A tryptophan on a β-strand is the landmark of this site on the target, a nuclear transport factor 2 family protein from Rhodobacterales. The site also has phenylalanines, leucines and several charged side chains, and the binder is a 117-residue nanobody. Every structure and binding effect here is inferred by computation, and none has been measured.

Target sequence: MNAPTDLINAVETYLDGIHECSVDKLNTVFHPASSLFDSDNGTVFVEPIESFLQDVSTRVSPASVGQAREAEILMIDYLSPINATVKIRIRAHKNVFVDHLAFVKGEAGWQIVAKIWHLERLVDDVADLSAA

Starting nanobody: QVQLAESGGGLVQPGGSLRLSCSASGGNFFTFEMGWYRQAPGKQRELVASISIGSGRLTNYADSVKGRFTISRDNVEKRVYLEMNNLKPEDTAVYYCNADYFGTEYWGQGTQVTVSS

Predicted starting complex, target first:
């Protein structure tokens, strides 16, 4: 299945993929050479997309336990018609994450080439995300 | 398959200190929320402390242990620790390591902590 040709649709596919733990949707919007990055105590952790998709395939999705999708697009910054950074917020269970997604547009559509993520806060209630 | 193993329990006098350790194998440790629970005789298992996924930036503590207990994690060695200071007889319990992987929980076998003079 081809990546979405519209950036907003690509972001929505990512948000649904995270919420549903859908390997098919996430595989559609992540570039095969992409990675996720974070840092811990000066050590940079790198997770190739194949490893991330394997992890996702083993998760209990927020959707499967009846949680509503709680997500928003905070910023879209086009560098050019074919390069963009998107900042999103999404809840998965009690974790509220903020991601920077680096997108490029190729023949197959918009794809994420890098994800940087941050655990913003822990919540027990949908109302907390809305109040932000 | 995720497996958790606790160590460091034992007998200690009131006011003493212990450090519990939990080693984890299987799964992607960086993405586990880790925690310590305890169960005293005749009581329900209760949360003692928890530490968030990733670098463990966010922690929570039971009111009864705040200021005395510290949770931490080592993502390279795949361990979580509970440093217990100024121990009291009411801290006597079996202490369990817990991992929460996006809604799925895993438990260790427990380690006994006894605070008695």
């Amino acid at each position: 299945m081809n990546a979405p040709t519209d950036l907003i649709n690509a972001v929505e596919t990512y948000l649904d993929g995270i919420h549903e733990c859908s390997v098919d949707k996430l595989n559609t919007v992540f570039h095969p050479a992409s990675s996720l990055f974070d840092s811990d105590n000066g050590t940079v952790f790198v997770e190739p997309i194949e490893s991330f998709l394997q992890d996702v395939s083993t998760r209990v999705s927020p959707a499967s336990v009846g949680q509503a999708r709680e997500a928003e697009i905070l910023m879209i910054d086009y560098l050019s018609p074919i390069n963009a950074t998107v900042k999103i917020r999404i809840r998965a269970h009690k974790n509220v994450f903020v991601d920077h997604l680096a997108f490029v547009k190729g023949e197959a559509g918009w794809q994420i080439v890098a994800k940087i993520w941050h655990l913003e806060r822990l919540v027990d209630d949908v109302a907390d995300l809305s109040a932000a | 398959q995720v497996q958790l193993a606790e160590s460091g329990g034992g007998l200690v006098q009131p006011g003493g200190s212990l450090r519990l350790s939990c080693s984890a194998s299987g799964g992607n440790f960086f993405t586990f929320e880790m925690g310590w629970y305890r169960q005293a005789p005749g009581k329900q298992r209760e949360l003692v402390a928890s530490i968030s996924i990733g670098s463990g930036r966010l922690t929570n503590y039971a009111d009864s242990v705040k200021g005395r207990f510290t949770i931490s994690r080592d993502n390279v060695e795949k361990r979580v620790y509970l440093e217990m200071n100024n121990l009291k007889p009411e801290d006597t319990a079996v202490y369990y390591c817990n991992a929460d992987y996006f809604g799925t929980e895993y438990w260790g076998q427990g380690t006994q902590v006894t605070v008695s003079s």

Numbering runs sequentially along each chain, with no antibody scheme. At the start, the binder's Phe30 (CDR1) and Ile53 (CDR2) both lie against that tryptophan, Trp117. Binder Leu58 covers target Leu119, Arg121 and Leu122, while CDR3 reaches target Asp55, Arg59 and His93. Each swap is made on the baseline, meaning the best design so far.

## Round 1: Asn28→Phe

Predicted affinity after Asn28→Phe stands above that of the starting design. In CDR1, the asparagine hydrogen-bonds to Asp55 on a target helix. Phenylalanine gives up that bond and lies against target Gln54 and Asp55, while binder Tyr101 gains a hydrogen bond to Asp55. The ring may help by covering more of the helix while the aspartate finds another polar partner. This swap is carried forward.

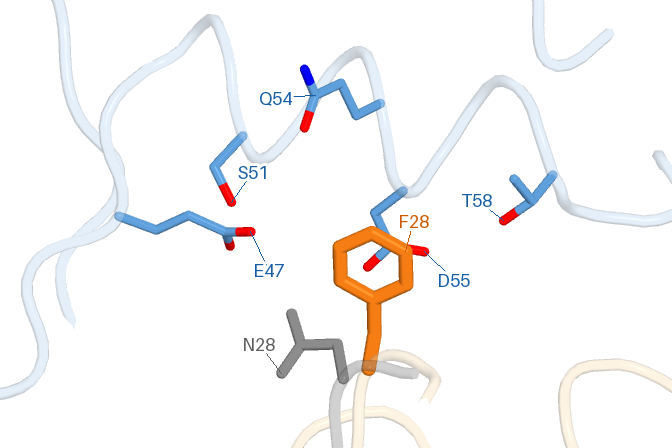
Asn28→Phe, with the old side chain in gray, the new one in orange and target residues, including Gln54 and Asp55, in blue. These views use one predicted model apiece and draw its polar contacts as dashes; a bond that most other predictions lack is treated as absent in the text.

## Round 2: Phe102→Leu

Phe102→Leu, placed in the baseline, shifts predicted binding sharply for the worse. This CDR3 phenylalanine rests against Arg59 and His93 in the target's loops. With leucine, the complex cannot be modelled reliably, so there are no new contacts to inspect. Arginine and histidine both have flat groups that stack well with a ring, which a branched side chain may be unable to imitate.

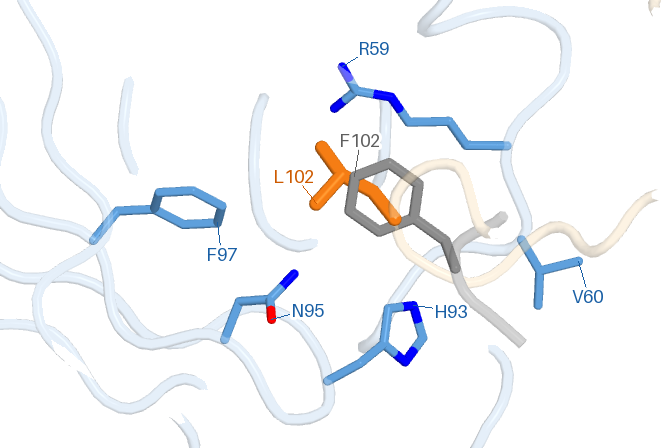
Phe102→Leu, shown with target Arg59, His93 and Phe97.

## Round 3: Gly54→Asp

Against the baseline, Gly54→Asp is predicted to lose heavily on binding. The CDR2 glycine only grazes target Trp117, and the aspartate variant has no dependable placement. There may be no room for a side chain, or a negative charge may be unwelcome near target Asp38.

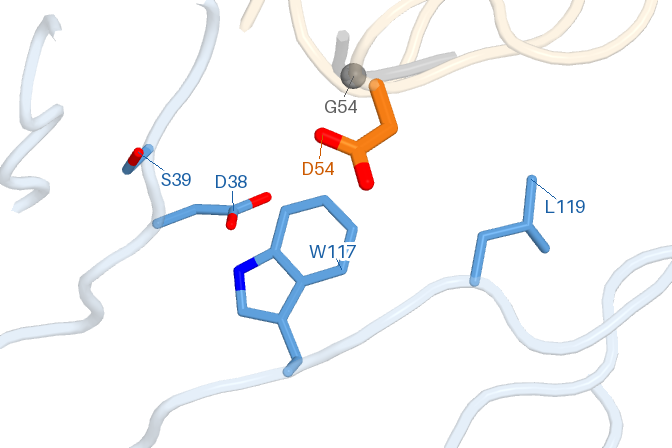
Gly54→Asp, shown with target Asp38, Trp117 and Leu119.

## Round 4: Phe28→Arg

With Phe28→Arg, modelled binding gets much worse. Arginine keeps contact with target Asp55 and trades Gln54 for a salt bridge to Glu47 and a hydrogen bond to Ser51. Binder Asn75 also stops resting against target Asp40. The new bonds look attractive, but surface polar interactions compete with water and may not repay the loss of the ring.

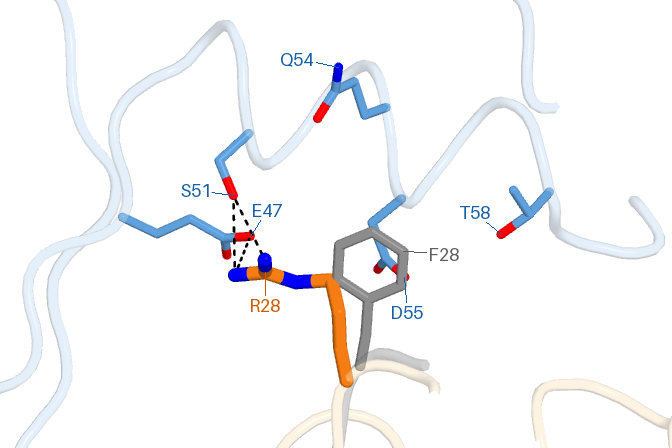
Phe28→Arg, shown with target Glu47, Ser51 and Asp55.

## Round 5: Tyr101→Phe

Modelling suggests that the binder loses affinity upon Tyr101→Phe. The CDR3 tyrosine hydrogen-bonds to target Thr58 and to the side chain and backbone of Asp55, and leans on Thr58 and Arg59. Without the hydroxyl, the ring simply touches Asp55 and Arg59.

Other contacts move too. Binder Phe28 leaves target Gln54 and Asp55 for Glu47, and binder Phe102 picks up target Val60 and Ala92. The loss could reflect this rearrangement, or the cost of holding a large ring against Asp55 with no hydrogen bond to offer.

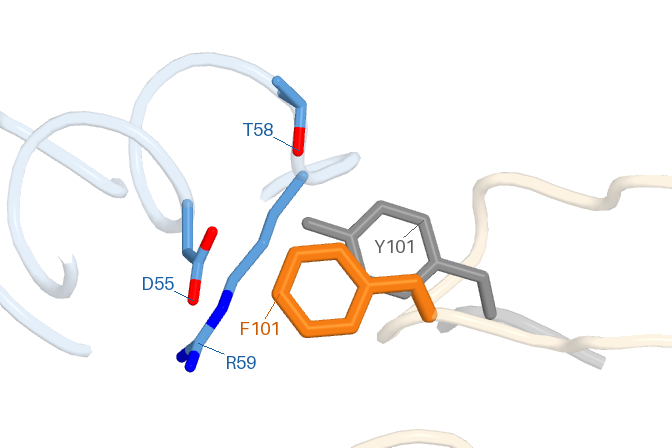
Tyr101→Phe, shown with target Asp55, Thr58 and Arg59.

## Round 6: Phe102→Val

Computed affinity after Phe102→Val stands far below the baseline's. No trustworthy complex emerges. Valine is short and branches close to the backbone, so it probably cannot span target Arg59 and His93 as the phenylalanine does.

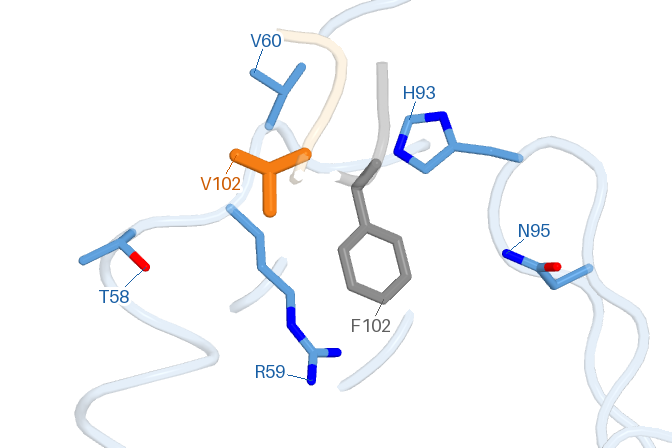
Phe102→Val laid onto the earlier design's pose, with target Arg59, Val60 and His93.

## Round 7: Phe28→Val

Putting Phe28→Val into the baseline shifts predicted binding very unfavorably. Where the ring covers target Gln54 and Asp55, valine hardly reaches Asp55. Binder Tyr101 also loses its snug contact with target Thr58, as does binder Asn75 with target Asp40. Lost surface coverage is a plausible part of the cost.

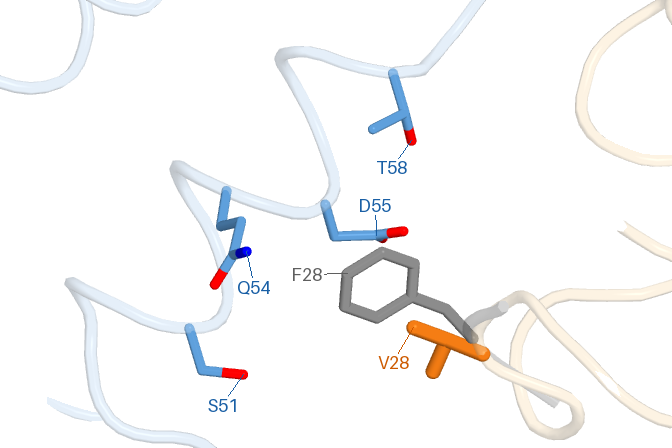
Phe28→Val, shown with target Gln54, Asp55 and Thr58.

## Round 8: Tyr101→Leu

Against the baseline, Tyr101→Leu is expected to roughly tie on binding. Leucine touches target Asp55 but has none of the tyrosine's hydrogen bonds or its contacts with Thr58 and Arg59. Meanwhile, binder Phe28 moves to target Val46 and Glu47, binder Thr31 meets target Trp117, and binder Arg57 leaves target His118.

The tyrosine's hydrogen bonds therefore look dispensable, and their absence alone cannot explain round 5. Perhaps leucine permits a fit whose new contacts make up the difference. The baseline keeps Tyr101.

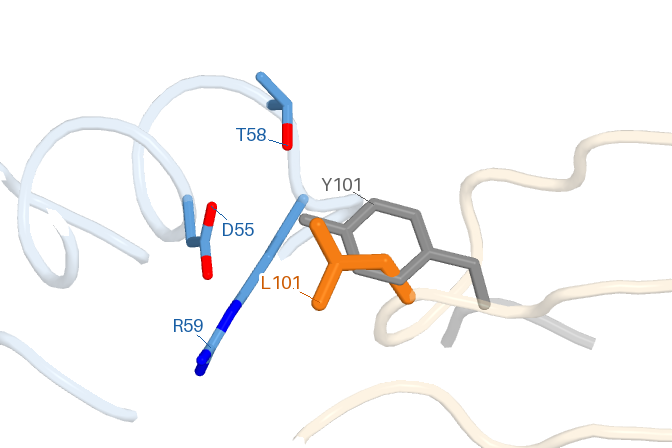
Tyr101→Leu, shown with target Asp55, Thr58 and Arg59.

## Round 9: Ser52→Asp

When it comes to Ser52→Asp, predicted binding gets much worse. This CDR2 serine just brushes Leu119 on a target strand, and the variant cannot be placed with any certainty. A carboxylate is costly to strip of water, and a neighboring leucine would likely offer it nothing in return.

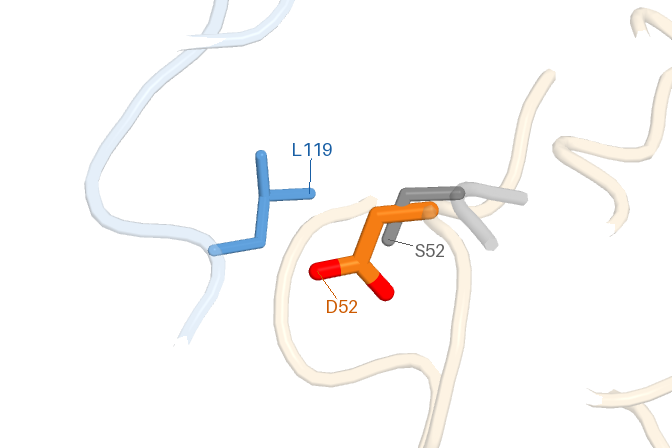
Ser52→Asp, shown with target Leu119.

## Round 10: Ser52→Gly

Modelling suggests that Ser52→Gly costs the binder affinity. Glycine skims target Leu119 much as serine does, so the differences lie elsewhere. Binder Ile53 loses target Phe97, binder Arg57 loses target His118, and binder Asp74 comes close to the like-charged target Asp40. New hydrogen bonds to target Asp55 and Asp40 apparently do not compensate. The serine may matter mainly for holding CDR2 in shape.

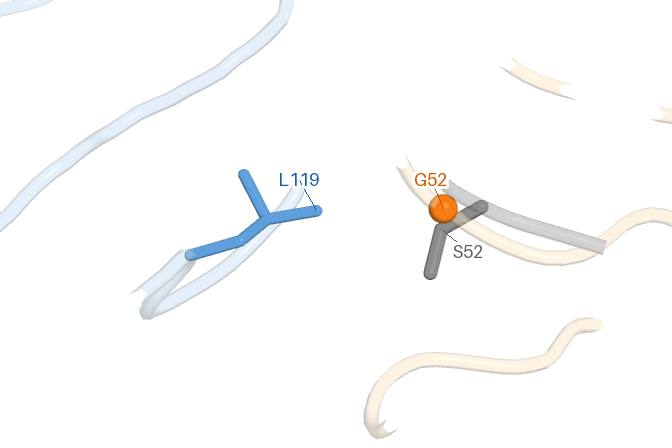
Ser52→Gly, shown with target Leu119.

## Round 11: Phe28→Tyr

Predicted affinity after Phe28→Tyr falls far below that of the baseline. With only a hydroxyl added, the ring leaves target Gln54 and Asp55 for Glu47. Binder Tyr101 loses its hold on target Thr58, although binder Phe102 gains a backbone hydrogen bond with target Val60. Being aromatic is apparently not enough at position 28, and the hydroxyl may not fit where the plain ring sits.

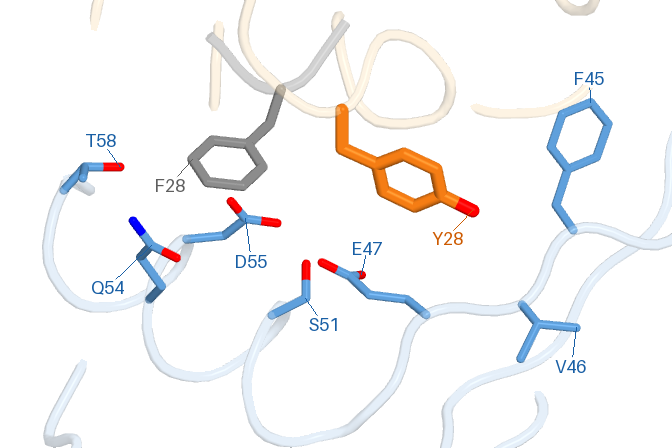
Phe28→Tyr, shown with target Glu47, Gln54, Asp55 and Thr58.

## Round 12: Glu33→Pro

Glu33→Pro, placed in the baseline, pushes computed binding steeply down. The CDR1 glutamate forms a salt bridge with Lys94 in a target loop, and the proline variant yields no credible complex. Proline both removes the charge and constrains the backbone, so either effect could be responsible.

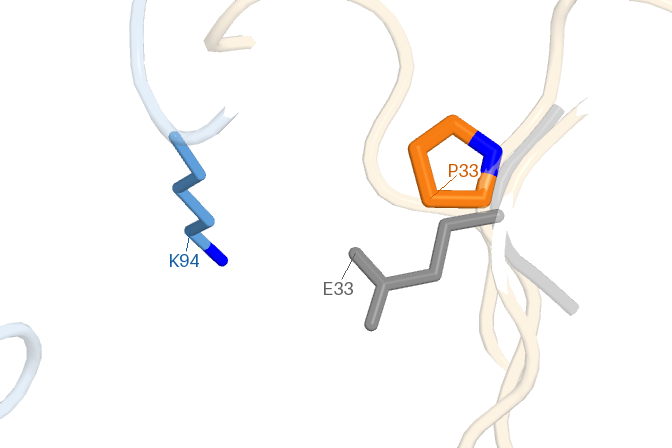
Glu33→Pro, shown with target Lys94.

## Round 13: Ser55→Tyr

Against the baseline, Ser55→Tyr is predicted to lose on binding. The CDR2 serine touches target Asp40, whereas tyrosine spreads over Asp38, Ser39, Asp40 and Phe45. Binder Arg57 gains a salt bridge to target Asp38 but leaves His118, and binder Phe30 loses target Asp38 and Phe45. The new ring seems to take over surface that the binder was already using well.

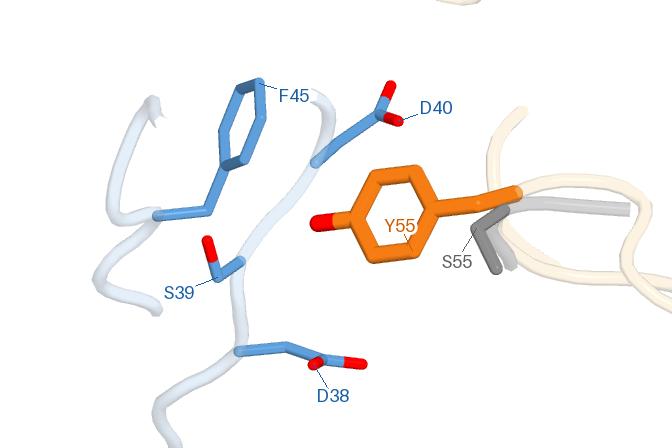
Ser55→Tyr, shown with target Asp38, Ser39, Asp40 and Phe45.

## Round 14: Phe28→Leu

With Phe28→Leu, modelled binding gets far worse. Leucine stays against target Asp55 but no longer reaches Gln54. Hydrophobicity alone does not seem to suffice, though so small a change in contacts does not explain so large a drop.

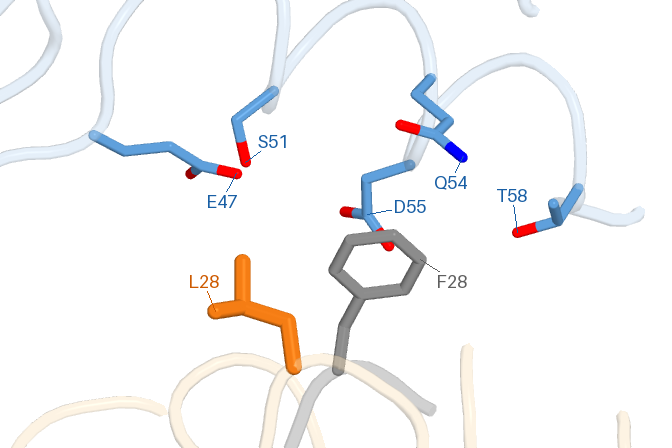
Phe28→Leu, shown with target Gln54 and Asp55.

## Round 15: Phe102→Asp

Modelling suggests a large loss of affinity upon Phe102→Asp. You might expect aspartate to pair with target Arg59, but no reliable binding arrangement appears. A short, charged group is probably a poor substitute for a broad ring face against target Arg59 and His93.

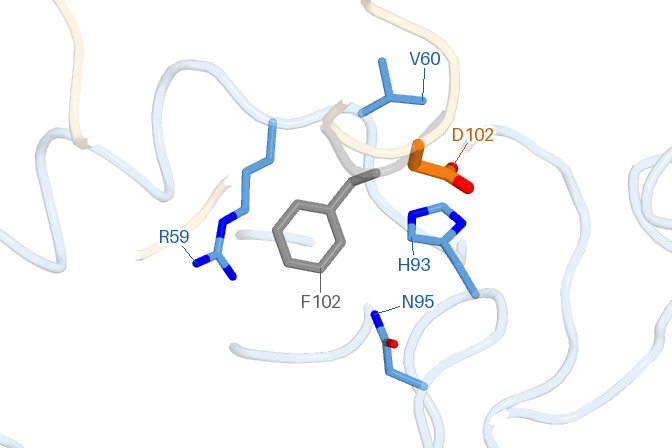
Phe102→Asp, shown with target Arg59, Val60 and His93.

## Round 16: Phe102→His

Expected affinity after Phe102→His stands far below the baseline's. Histidine keeps a flat ring to offer target Arg59 and His93, yet the complex is again too uncertain to read. Taken with leucine, valine and aspartate, this suggests that the position needs size, flatness and nonpolar character together.

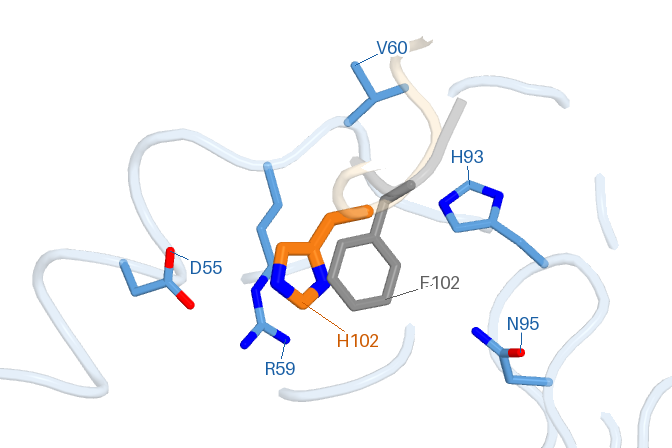
Phe102→His, shown with target Arg59, His93 and Asn95.

## Round 17: Phe28→Lys

Placing Phe28→Lys in the baseline shifts predicted binding strongly downward. Lysine forms a salt bridge with target Glu47, hydrogen-bonds to Ser51 and touches Asp55, but loses Gln54. Binder Asn75 again eases off target Asp40. As with arginine, polar bonds from a flexible chain appear to be worth less here than the phenyl ring.

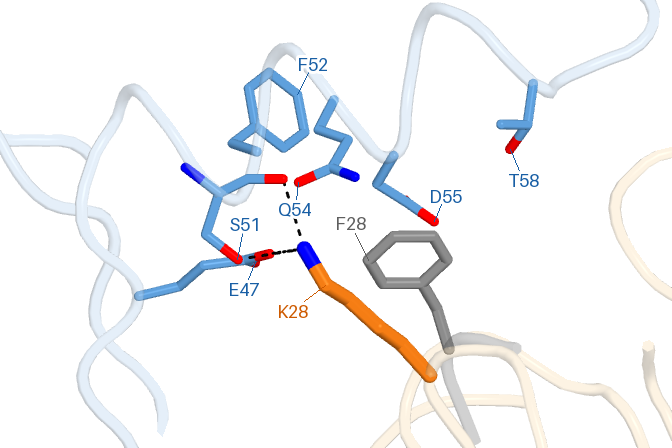
Phe28→Lys, shown with target Glu47, Ser51 and Asp55.

## Round 18: Ile53→Tyr

Against the baseline, Ile53→Tyr is predicted to win on binding. The CDR2 isoleucine sits against Phe97 and Trp117 on the target's strands. Tyrosine keeps Phe97 and exchanges Trp117 for Leu119, and the nanobody shifts on the target. Binder Glu33 gains a hydrogen bond to target Asn95. In the binder's framework, Tyr37 now hydrogen-bonds to target Lys94 and Leu47 meets target Asp124.

In exchange, binder Phe28 leaves target Gln54 and Asp55, and binder Phe30 leaves target Asp38. A broad ring plausibly suits this hydrophobic patch, but the gain may owe as much to the new orientation. This swap is carried forward.

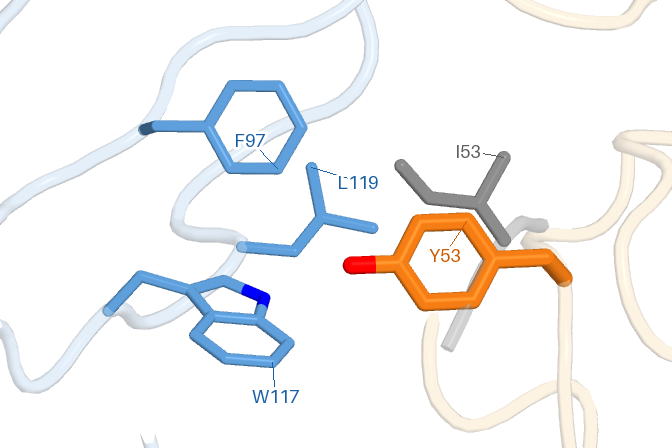
Ile53→Tyr, shown with target Phe97, Trp117 and Leu119.

## The resulting design

The best design combines Asn28→Phe and Ile53→Tyr. Its predicted binding is far better than the starting nanobody's, and its interface is modelled with confidence.

Final sequence: QVQLAESGGGLVQPGGSLRLSCSASGGFFFTFEMGWYRQAPGKQRELVASISYGSGRLTNYADSVKGRFTISRDNVEKRVYLEMNNLKPEDTAVYYCNADYFGTEYWGQGTQVTVSS

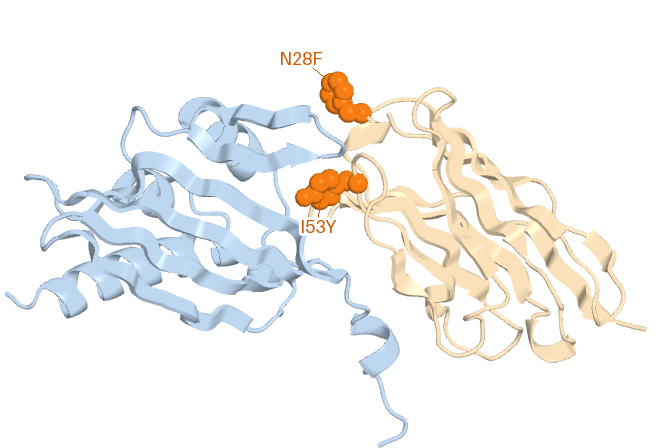
The whole final complex, with the target in pale blue, the binder in pale orange and the changed side chains, Phe28 and Tyr53, as orange spheres.

## What this target wants

The predictions favor hydrophobic and aromatic cover on the target's strands: binder Tyr53 on target Phe97 and Leu119, binder Leu58 along target Leu119, Arg121 and Leu122, and binder Phe30 on target Phe45. Binder position 102, against target Arg59 and Phe97, strongly prefers phenylalanine to every replacement tried. Target Lys94 is met by acidic partners, the binder's Glu33, Asp100 and Glu105, though only Glu33 of these is tested.

The models also favor small, uncharged residues around binder position 53, namely Ser52, Gly54 and Ser55. Binder position 101 accepts tyrosine or leucine. Phenylalanine is the best residue tried at binder position 28, yet it drops out of the final interface, so preferences found before the nanobody shifts may not all carry over.

On the binder, the predictions argue against aspartate at 52 or 54, glycine at 52, proline at 33, tyrosine at 55, phenylalanine at 101, and trading the ring at 28 for a salt bridge.